The target is a molybdopterin-guanine dinucleotide biosynthesis protein B (MobB) domain-containing protein from Paenibacillaceae.

Target sequence: MPTSIIQIVGFKNTGKTTLTAALVKQLAEAGCRVGTVKHDGHDFDIDHPGTDTWQHREAGAHKIAITSPHRTAIMEQRPTPLNELLQQFREMDWVIVEGFKQERYPKIVLIRKEEDEALVMQLEQVVAVASWYPVSFDGLPVFTVEDSAGMAAWIREERGKGAFVLEEPT

Starting nanobody, numbered sequentially: QLQLVESGGGLVQAGGSLRLSCTASGSPVMMGWFRQGPGKEREFVAVIVWESGKTYYVDSVKGRFTISRDNAKNTLYLQMNSLKSEDTAVYYCAALAMRGRALVRYWGKGTRVTVSS

Modelled complex:
Amino acid sequence: MPTSIIQIVGFKNTGKTTLTAALVKQLAEAGCRVGTVKHDGHDFDIDHPGTDTWQHREAGAHKIAITSPHRTAIMEQRPTPLNELLQQFREMDWVIVEGFKQERYPKIVLIRKEEDEALVMQLEQVVAVASWYPVSFDGLPVFTVEDSAGMAAWIREERGKGAFVLEEPT
Amino acid sequence: QLQLVESGGGLVQAGGSLRLSCTASGSPVMMGWFRQGPGKEREFVAVIVWESGKTYYVDSVKGRFTISRDNAKNTLYLQMNSLKSEDTAVYYCAALAMRGRALVRYWGKGTRVTVSS
């Protein structure tokens, strides 16, 4: 089966990371190979001051890799478009994308308060809603934010019907 | 395919009012208004959830604009009061409707609103 993609989007403090992690767990327990991509609108640090790779970066390295018998990390000192990042995940069964609201992949929208409902109108390819409170959108699947098992089962079922395919690059 | 027919745009002096309408040929899940001012990106203005009637507005129009609907006529309205020059834009009706299992957005052709000082 080709790689499948779904975005998890919403405003700050709507539970994007919690839902993403819960879906990763459900899918991995179901035997899927799962990748994740996260948008951070601010700078981030994954490395720690004083490590060898931190020192390489501070010295001016633009691309750094570290590998061990079990893990590899690659860090680049440039922004990378989502479509380019996703090409690194073609061997996965699933890629879960946290954020990147304006990108045009199938997405679950988290809503926590009534004004968040406007995101359904504003965003492209909304396929479901995960909500902190009871809400209905005629014909659109709605899950409570705690129902990660239900969401995971649903996206796997829809994948089996041909949904969520990560299209080949042009 | 859902079709949208807009009306109600025009020229108005600052402080004035206009009412936009948009008739849909189908069963929308949500309907709303977007606008595109000169040299700007299209921006969200207001939305109504069709079944429940819940509404939401961008901050810049709160208290001045009112979105509403008439379910029997399948018609969306935008009452725009206390208009300002920055409200000058082409206003687009938008509707979200299910087509099969996919949520599809439909756009109207737009109606021009010009607010003169």

All structures and outcomes here are computed, not measured in an assay.

The first mutant carries Arg105Trp. The binder's Arg105 forms a salt bridge with target Glu124 and a hydrogen bond to the backbone of target Met121. The mutation is predicted to weaken binding greatly, and no reliable pose emerges. A likely reason is that tryptophan is bulky and cannot supply the positive charge that pairs with the glutamate.

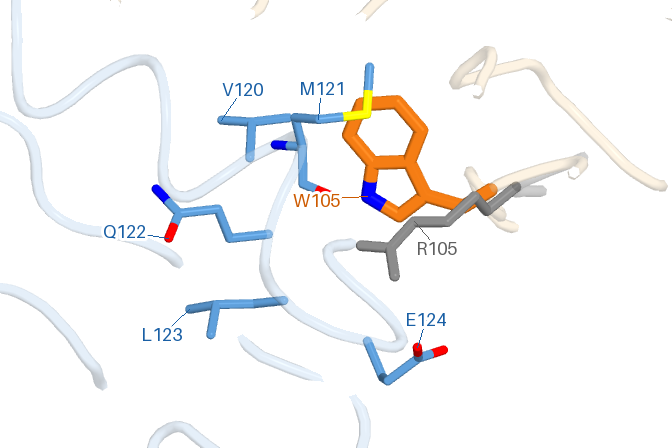
Arg105Trp is overlaid on the earlier pose near target Met121 and Glu124, with the old side chain gray, the new one orange and target residues blue. Dashes in these pictures mark polar contacts in a single prediction; the text follows the consensus of the predictions, so the two can differ.

Next, Val29Tyr is paired with Arg101Met. Val29 rests against target Phe137, while Arg101 pairs with target Glu158 and hydrogen-bonds to the Lys161 backbone. The calculation strongly disfavors this mutant and cannot place it with confidence. Crowding by the larger tyrosine is possible, but either mutation could be responsible.

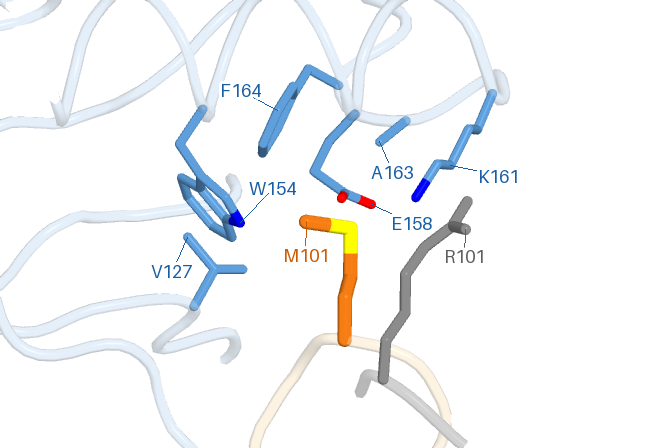
Arg101Met is shown with target Val127, Glu158, Lys161 and Phe164.

Val47Trp, Val49Leu, Arg101Gln and Arg105Ile come together. Val47 contacts target Ala118 and Met121, Val49 grazes target Glu117, and the arginines hold the salt bridges just described. Predicted binding is far weaker, with no dependable pose. Losing the charge at position 105 echoes the first mutant, although the other mutations may contribute.

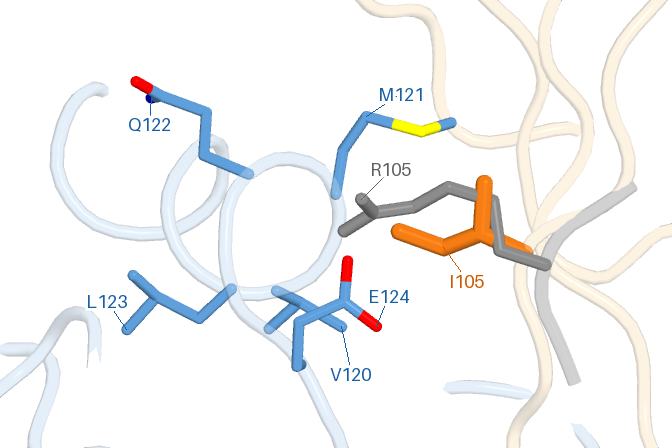
Arg105Ile is overlaid on the earlier pose beside target Met121 and Glu124.

Gly32Lys and Lys54Trp replace a glycine that just reaches target Met121 and a lysine that forms salt bridges with target Glu114 and Glu117. This pair is heavily disfavored by the calculation. Its placement is uncertain, but it plausibly removes a charge from an acidic patch while adding one beside a nonpolar side chain.

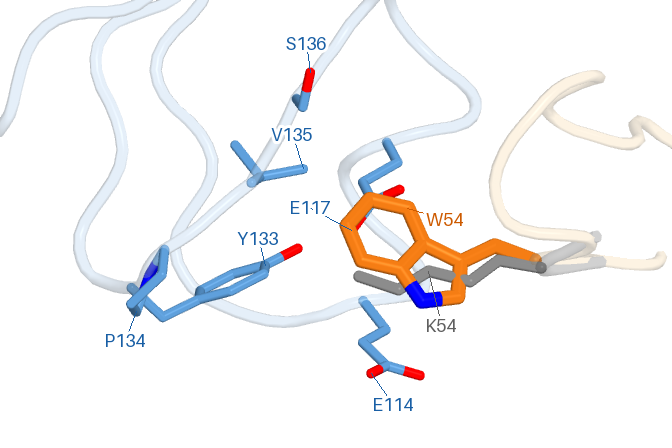
Lys54Trp is overlaid on the earlier pose near target Glu114 and Glu117.

Ala102Leu alters a binder residue with no consistent target contact. It is predicted to strengthen binding, and this mutant becomes the best design so far. The leucine finds no steady partner either, and binder Arg101 now lies near the like charge of target Lys161. The contacts do not explain the gain.

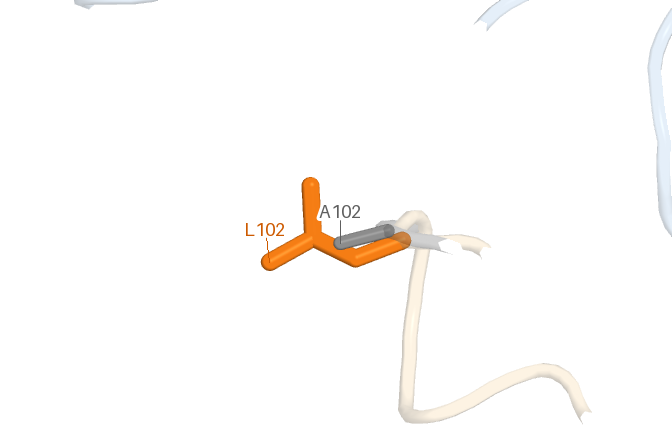
Ala102Leu is shown with no target residue near enough to draw.

On this background come Glu51Arg and Tyr56Arg. Glu51 brushes target Ser136 and Asp138. Tyr56 lies across target Glu114, Glu115, Glu117 and Ala118, hydrogen-bonding to Glu117 and the Glu114 backbone. The mutations are predicted to weaken binding sharply. Arg51 gains a salt bridge with target Asp138, but Arg56 keeps only the packing against target Glu115 and Ala118. The tyrosine's fit probably matters more to this acidic helix than an opposite charge does, though neither mutation is tested alone.

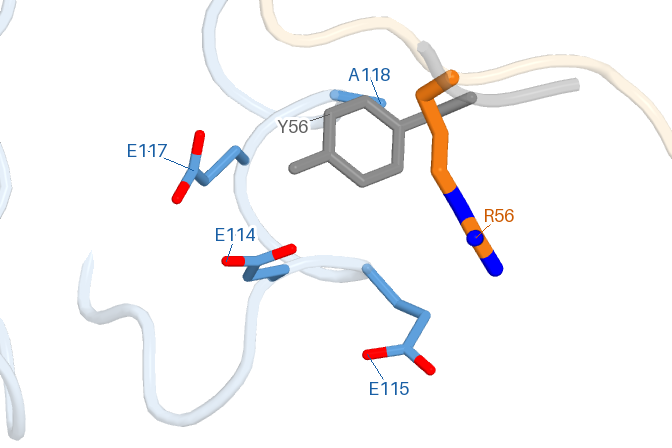
Tyr56Arg is shown with target Glu114, Glu115, Glu117 and Ala118.

Another mutant combines Glu51Leu, Ala94Trp, Leu96Met and Arg105Phe. Glu51 has only its glancing contacts, Ala94 skims target Met121, and Leu96 sits against target Val120 and Met121. Arg105 pairs with target Glu124 and here bonds to the backbone of Met121 and Leu123. The calculation strongly disfavors the set and yields no trustworthy pose. Extra bulk around target Met121 and the missing salt bridge are both plausible causes.

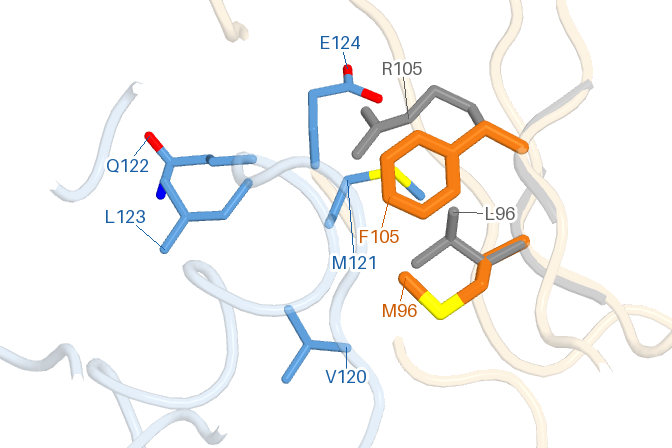
Arg105Phe and Leu96Met are overlaid on the earlier pose near target Val120, Met121 and Glu124.

Tyr56Arg is then joined by Arg105Asn, changing the ring on the target's acidic helix and the partner of target Glu124. Predicted binding falls steeply, and the pose is unresolved. Asparagine is polar but short and neutral, so it probably cannot stand in for arginine, and the loss of the tyrosine may add to the cost.

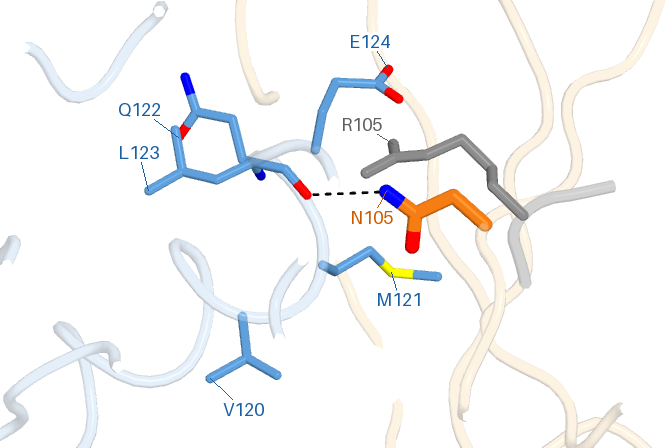
Arg105Asn is shown with target Met121, Leu123 and Glu124.

Glu51Asn and Arg101Tyr replace the glutamate near target Ser136 and Asp138 and the arginine that pairs with target Glu158 close to Lys161. The calculation favors this mutant, and both mutations are carried forward. Asn51 hydrogen-bonds to the side chain and backbone of target Ser136 and contacts Asp138. Tyr101 settles against target Pro106, Val127, Ala163 and Phe164, bonding to the Phe164 backbone. Binder Met98 also gains contact with target Leu140, and binder Leu102 with target Pro106 and Gln125. Each mutation may relieve a like-charge repulsion while improving the fit, but their shares cannot be separated.

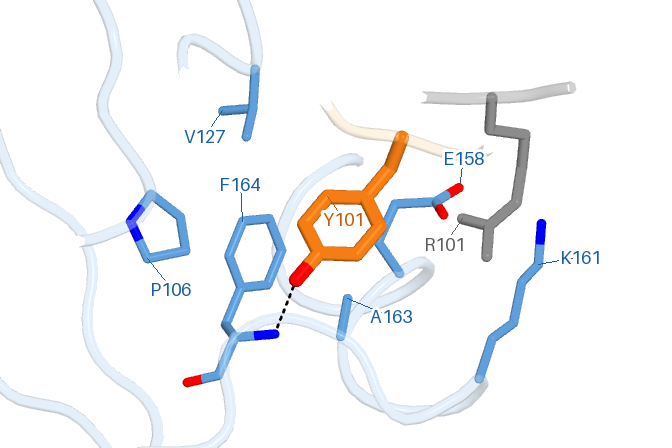
Arg101Tyr is shown with target Pro106, Val127, Glu158, Lys161, Ala163 and Phe164.

Met30Leu, Leu96Ala, Ala97Arg and Arg105Lys follow. Met30 and Leu96 both touch target Val120 and Met121, with Met30 also reaching target Phe137. Ala97 has no steady partner, and Arg105 engages target Met121, Gln122 and Glu124. Together they are predicted to strengthen binding, giving a new best design so far. Leu30 keeps the methionine's contacts, Ala96 only grazes target Met121, Arg97 makes no lasting contact, and binder Leu102 leaves target Pro106. Lys105 retains the salt bridge, lies against target Met121 and bonds to the backbone of Met121 and Gln122. Keeping the positive charge probably makes this replacement tolerable, but the gain cannot be assigned to one mutation.

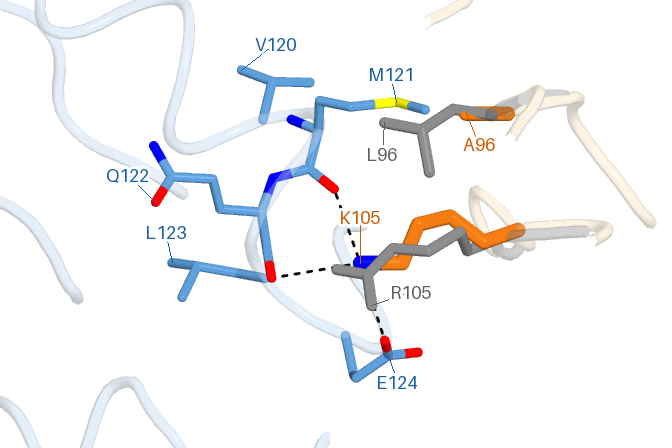
Arg105Lys and Leu96Ala are shown with target Val120, Met121, Gln122 and Glu124.

The next mutant has Asn51Ser, Leu102Ala, Val104Thr and Lys105Arg. Asn51 bonds to target Ser136, Leu102 touches target Gln125, Val104 has no regular contact, and Lys105 pairs with target Glu124. This combination is disfavored by the calculation. Ala102 and Arg105 preserve the main contacts and Thr104 adds none, while Ser51 loses the hydrogen bonds. Serine's shorter reach is a likely cause, though undoing the earlier Ala102Leu may also count.

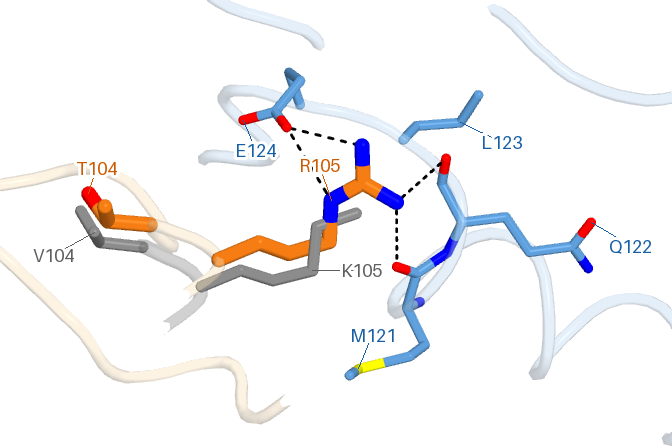
Lys105Arg and Val104Thr are shown with target Met121, Gln122 and Glu124.

Tyr101Arg, on its own, replaces the ring lying against target Pro106, Val127, Ala163 and Phe164. The reversion is predicted to weaken binding. Arginine recovers the salt bridge with target Glu158 and still touches Ala163 and Phe164, but loses the remaining packing and the backbone hydrogen bond. Binder Asn51 also slips off target Asp138. The largely nonpolar patch appears to reward an aromatic ring more than a charge pair.

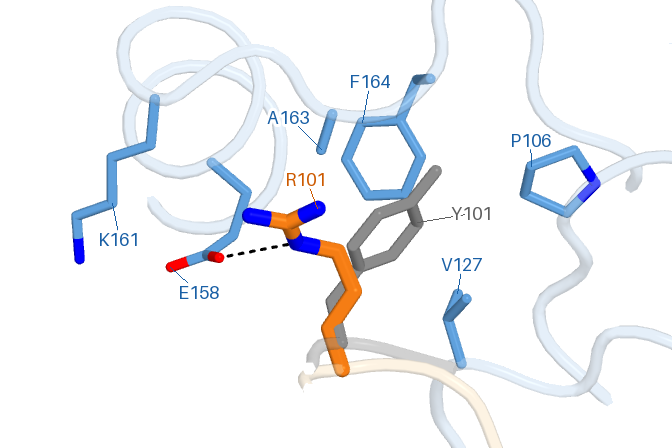
Tyr101Arg is shown with target Pro106, Val127, Glu158 and Phe164.

Gly32Ile adds a branched side chain where glycine only skims target Met121. The calculation disfavors it by a wide margin. Ile32 does press against that methionine, but binder Tyr101 loses its contact with target Pro106 and its bond to the Phe164 backbone. The added bulk may shift the binder, so that a local gain costs contacts elsewhere.

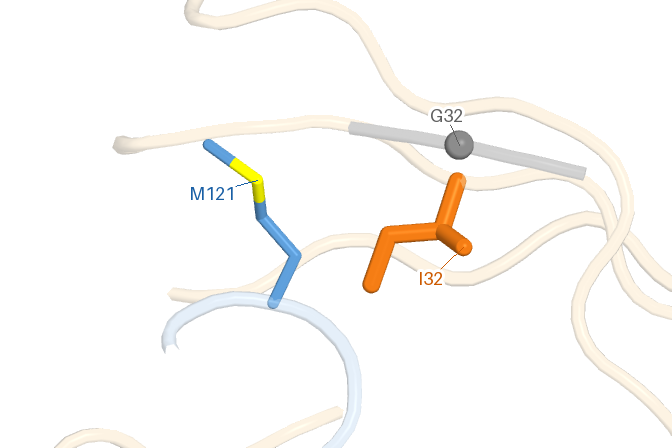
Gly32Ile is shown with target Met121.

Leu30Arg, Tyr56Gln, Ala94Tyr and Tyr101Leu are made together. Leu30 contacts target Val120, Met121 and Phe137, Ala94 borders target Met121, and the tyrosines cover the acidic helix and the patch around target Phe164. Binding is predicted to be much weaker, and no convincing pose is found. A charge among nonpolar residues, crowding at position 94 and the loss of the original rings could each contribute.

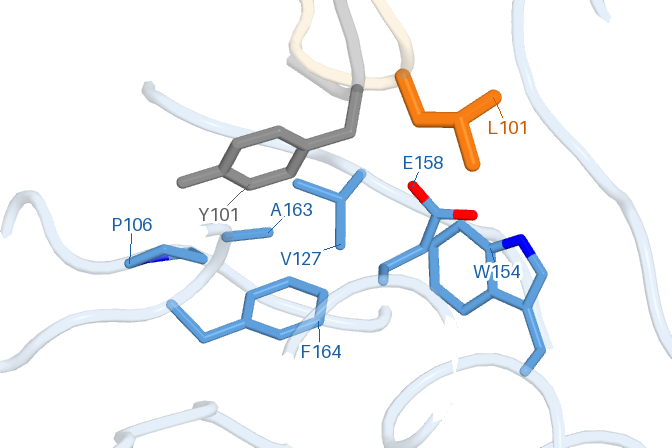
Tyr101Leu is shown with target Pro106, Val127, Ala163 and Phe164.

Met98Gln and Leu103Phe change residues that both touch target Leu140. Met98 also meets target Gly139, while Leu103 lies against target Val126 and shares a backbone-to-backbone hydrogen bond with it. The pair is strongly disfavored by the calculation, leaving its position on the target unclear. Glutamine may be too polar for this surface, or phenylalanine too large to preserve the backbone pairing.

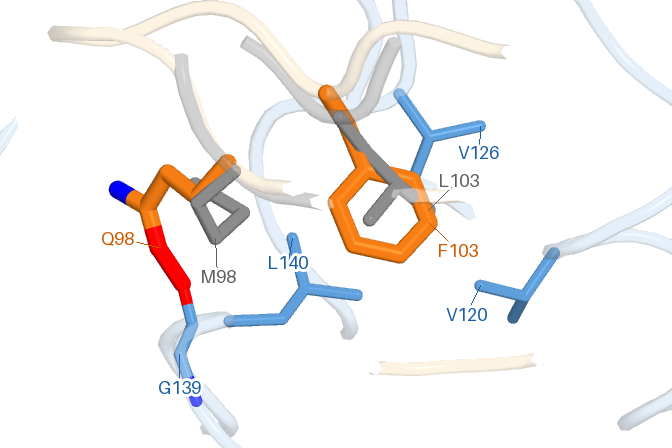
Leu103Phe and Met98Gln are shown with target Val126, Gly139 and Leu140.

Leu30Met restores the starting residue where leucine contacts target Val120, Met121 and Phe137. Predicted binding is essentially unchanged, so leucine stays. Methionine lets go of target Phe137, while binder Lys105 gains a bond to the backbone of target Leu123. The site seems to accept either nonpolar side chain.

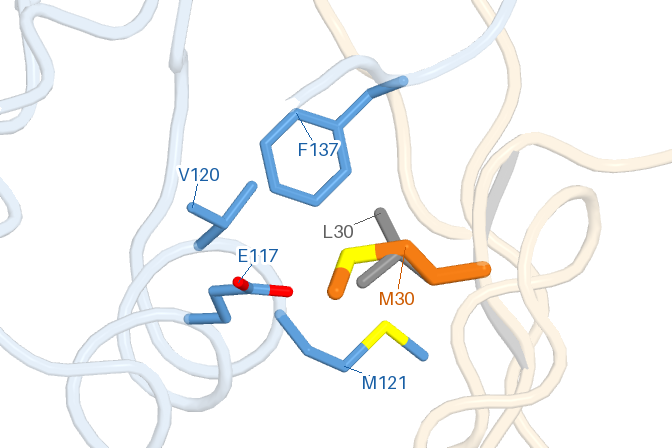
Leu30Met is shown with target Val120, Met121 and Phe137.

Ala94Met lengthens a side chain in light contact with target Met121. It is predicted to weaken binding severely. Met94 still only brushes that residue, while binder Phe34 loses its packing against target Met121, binder Val47 leaves target Ala118, and binder Asn51 loses its bond to the side chain of target Ser136. The larger residue probably disturbs the surrounding binding face.

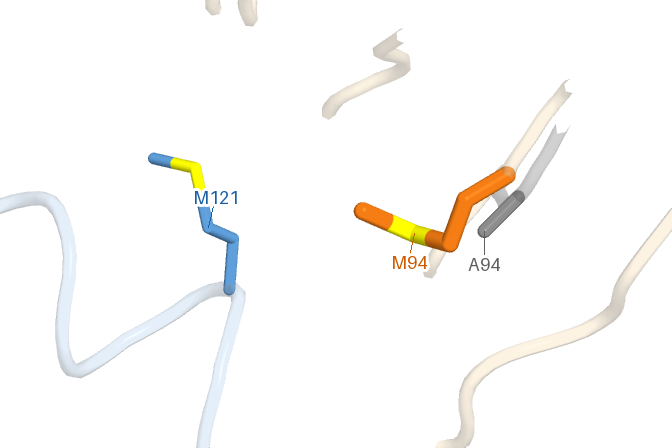
Ala94Met is shown with target Met121.

The best design overall carries Met30Leu, Glu51Asn, Leu96Ala, Ala97Arg, Arg101Tyr, Ala102Leu and Arg105Lys. It is predicted to bind far more strongly than the starting nanobody, and its interface is modelled with confidence.

Final sequence: QLQLVESGGGLVQAGGSLRLSCTASGSPVLMGWFRQGPGKEREFVAVIVWNSGKTYYVDSVKGRFTISRDNAKNTLYLQMNSLKSEDTAVYYCAAARMRGYLLVKYWGKGTRVTVSS

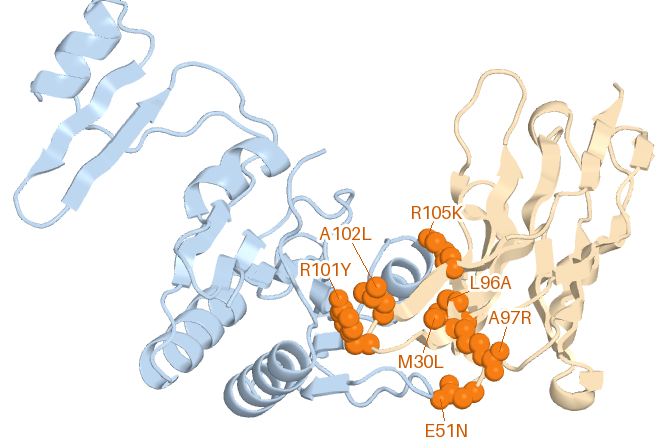
The final complex is shown with the target pale blue, the binder pale orange and the side chains that differ from the start as orange spheres.

The predictions favor a binder that surrounds target Met121 and Phe137 with nonpolar side chains: Val29, leucine or methionine at 30, Phe34, Val47 and Val49. Binder Met98 and Leu103 extend this surface to target Leu140, and Tyr101 suits the patch around target Phe164, with leucine favored beside it at 102. The preferred polar contacts are lysine or arginine at 105 for target Glu124 and the nearby backbone, Asn51 for target Ser136, and Lys54 and Tyr56 for the target's acidic helix. Several of these preferences rest only on modelled contacts or combined mutations. The calculations argue against enlarging binder Gly32 or Ala94, removing the positive charge at 105, or giving up the tyrosine at 56 or 101, even for a charge that looks complementary.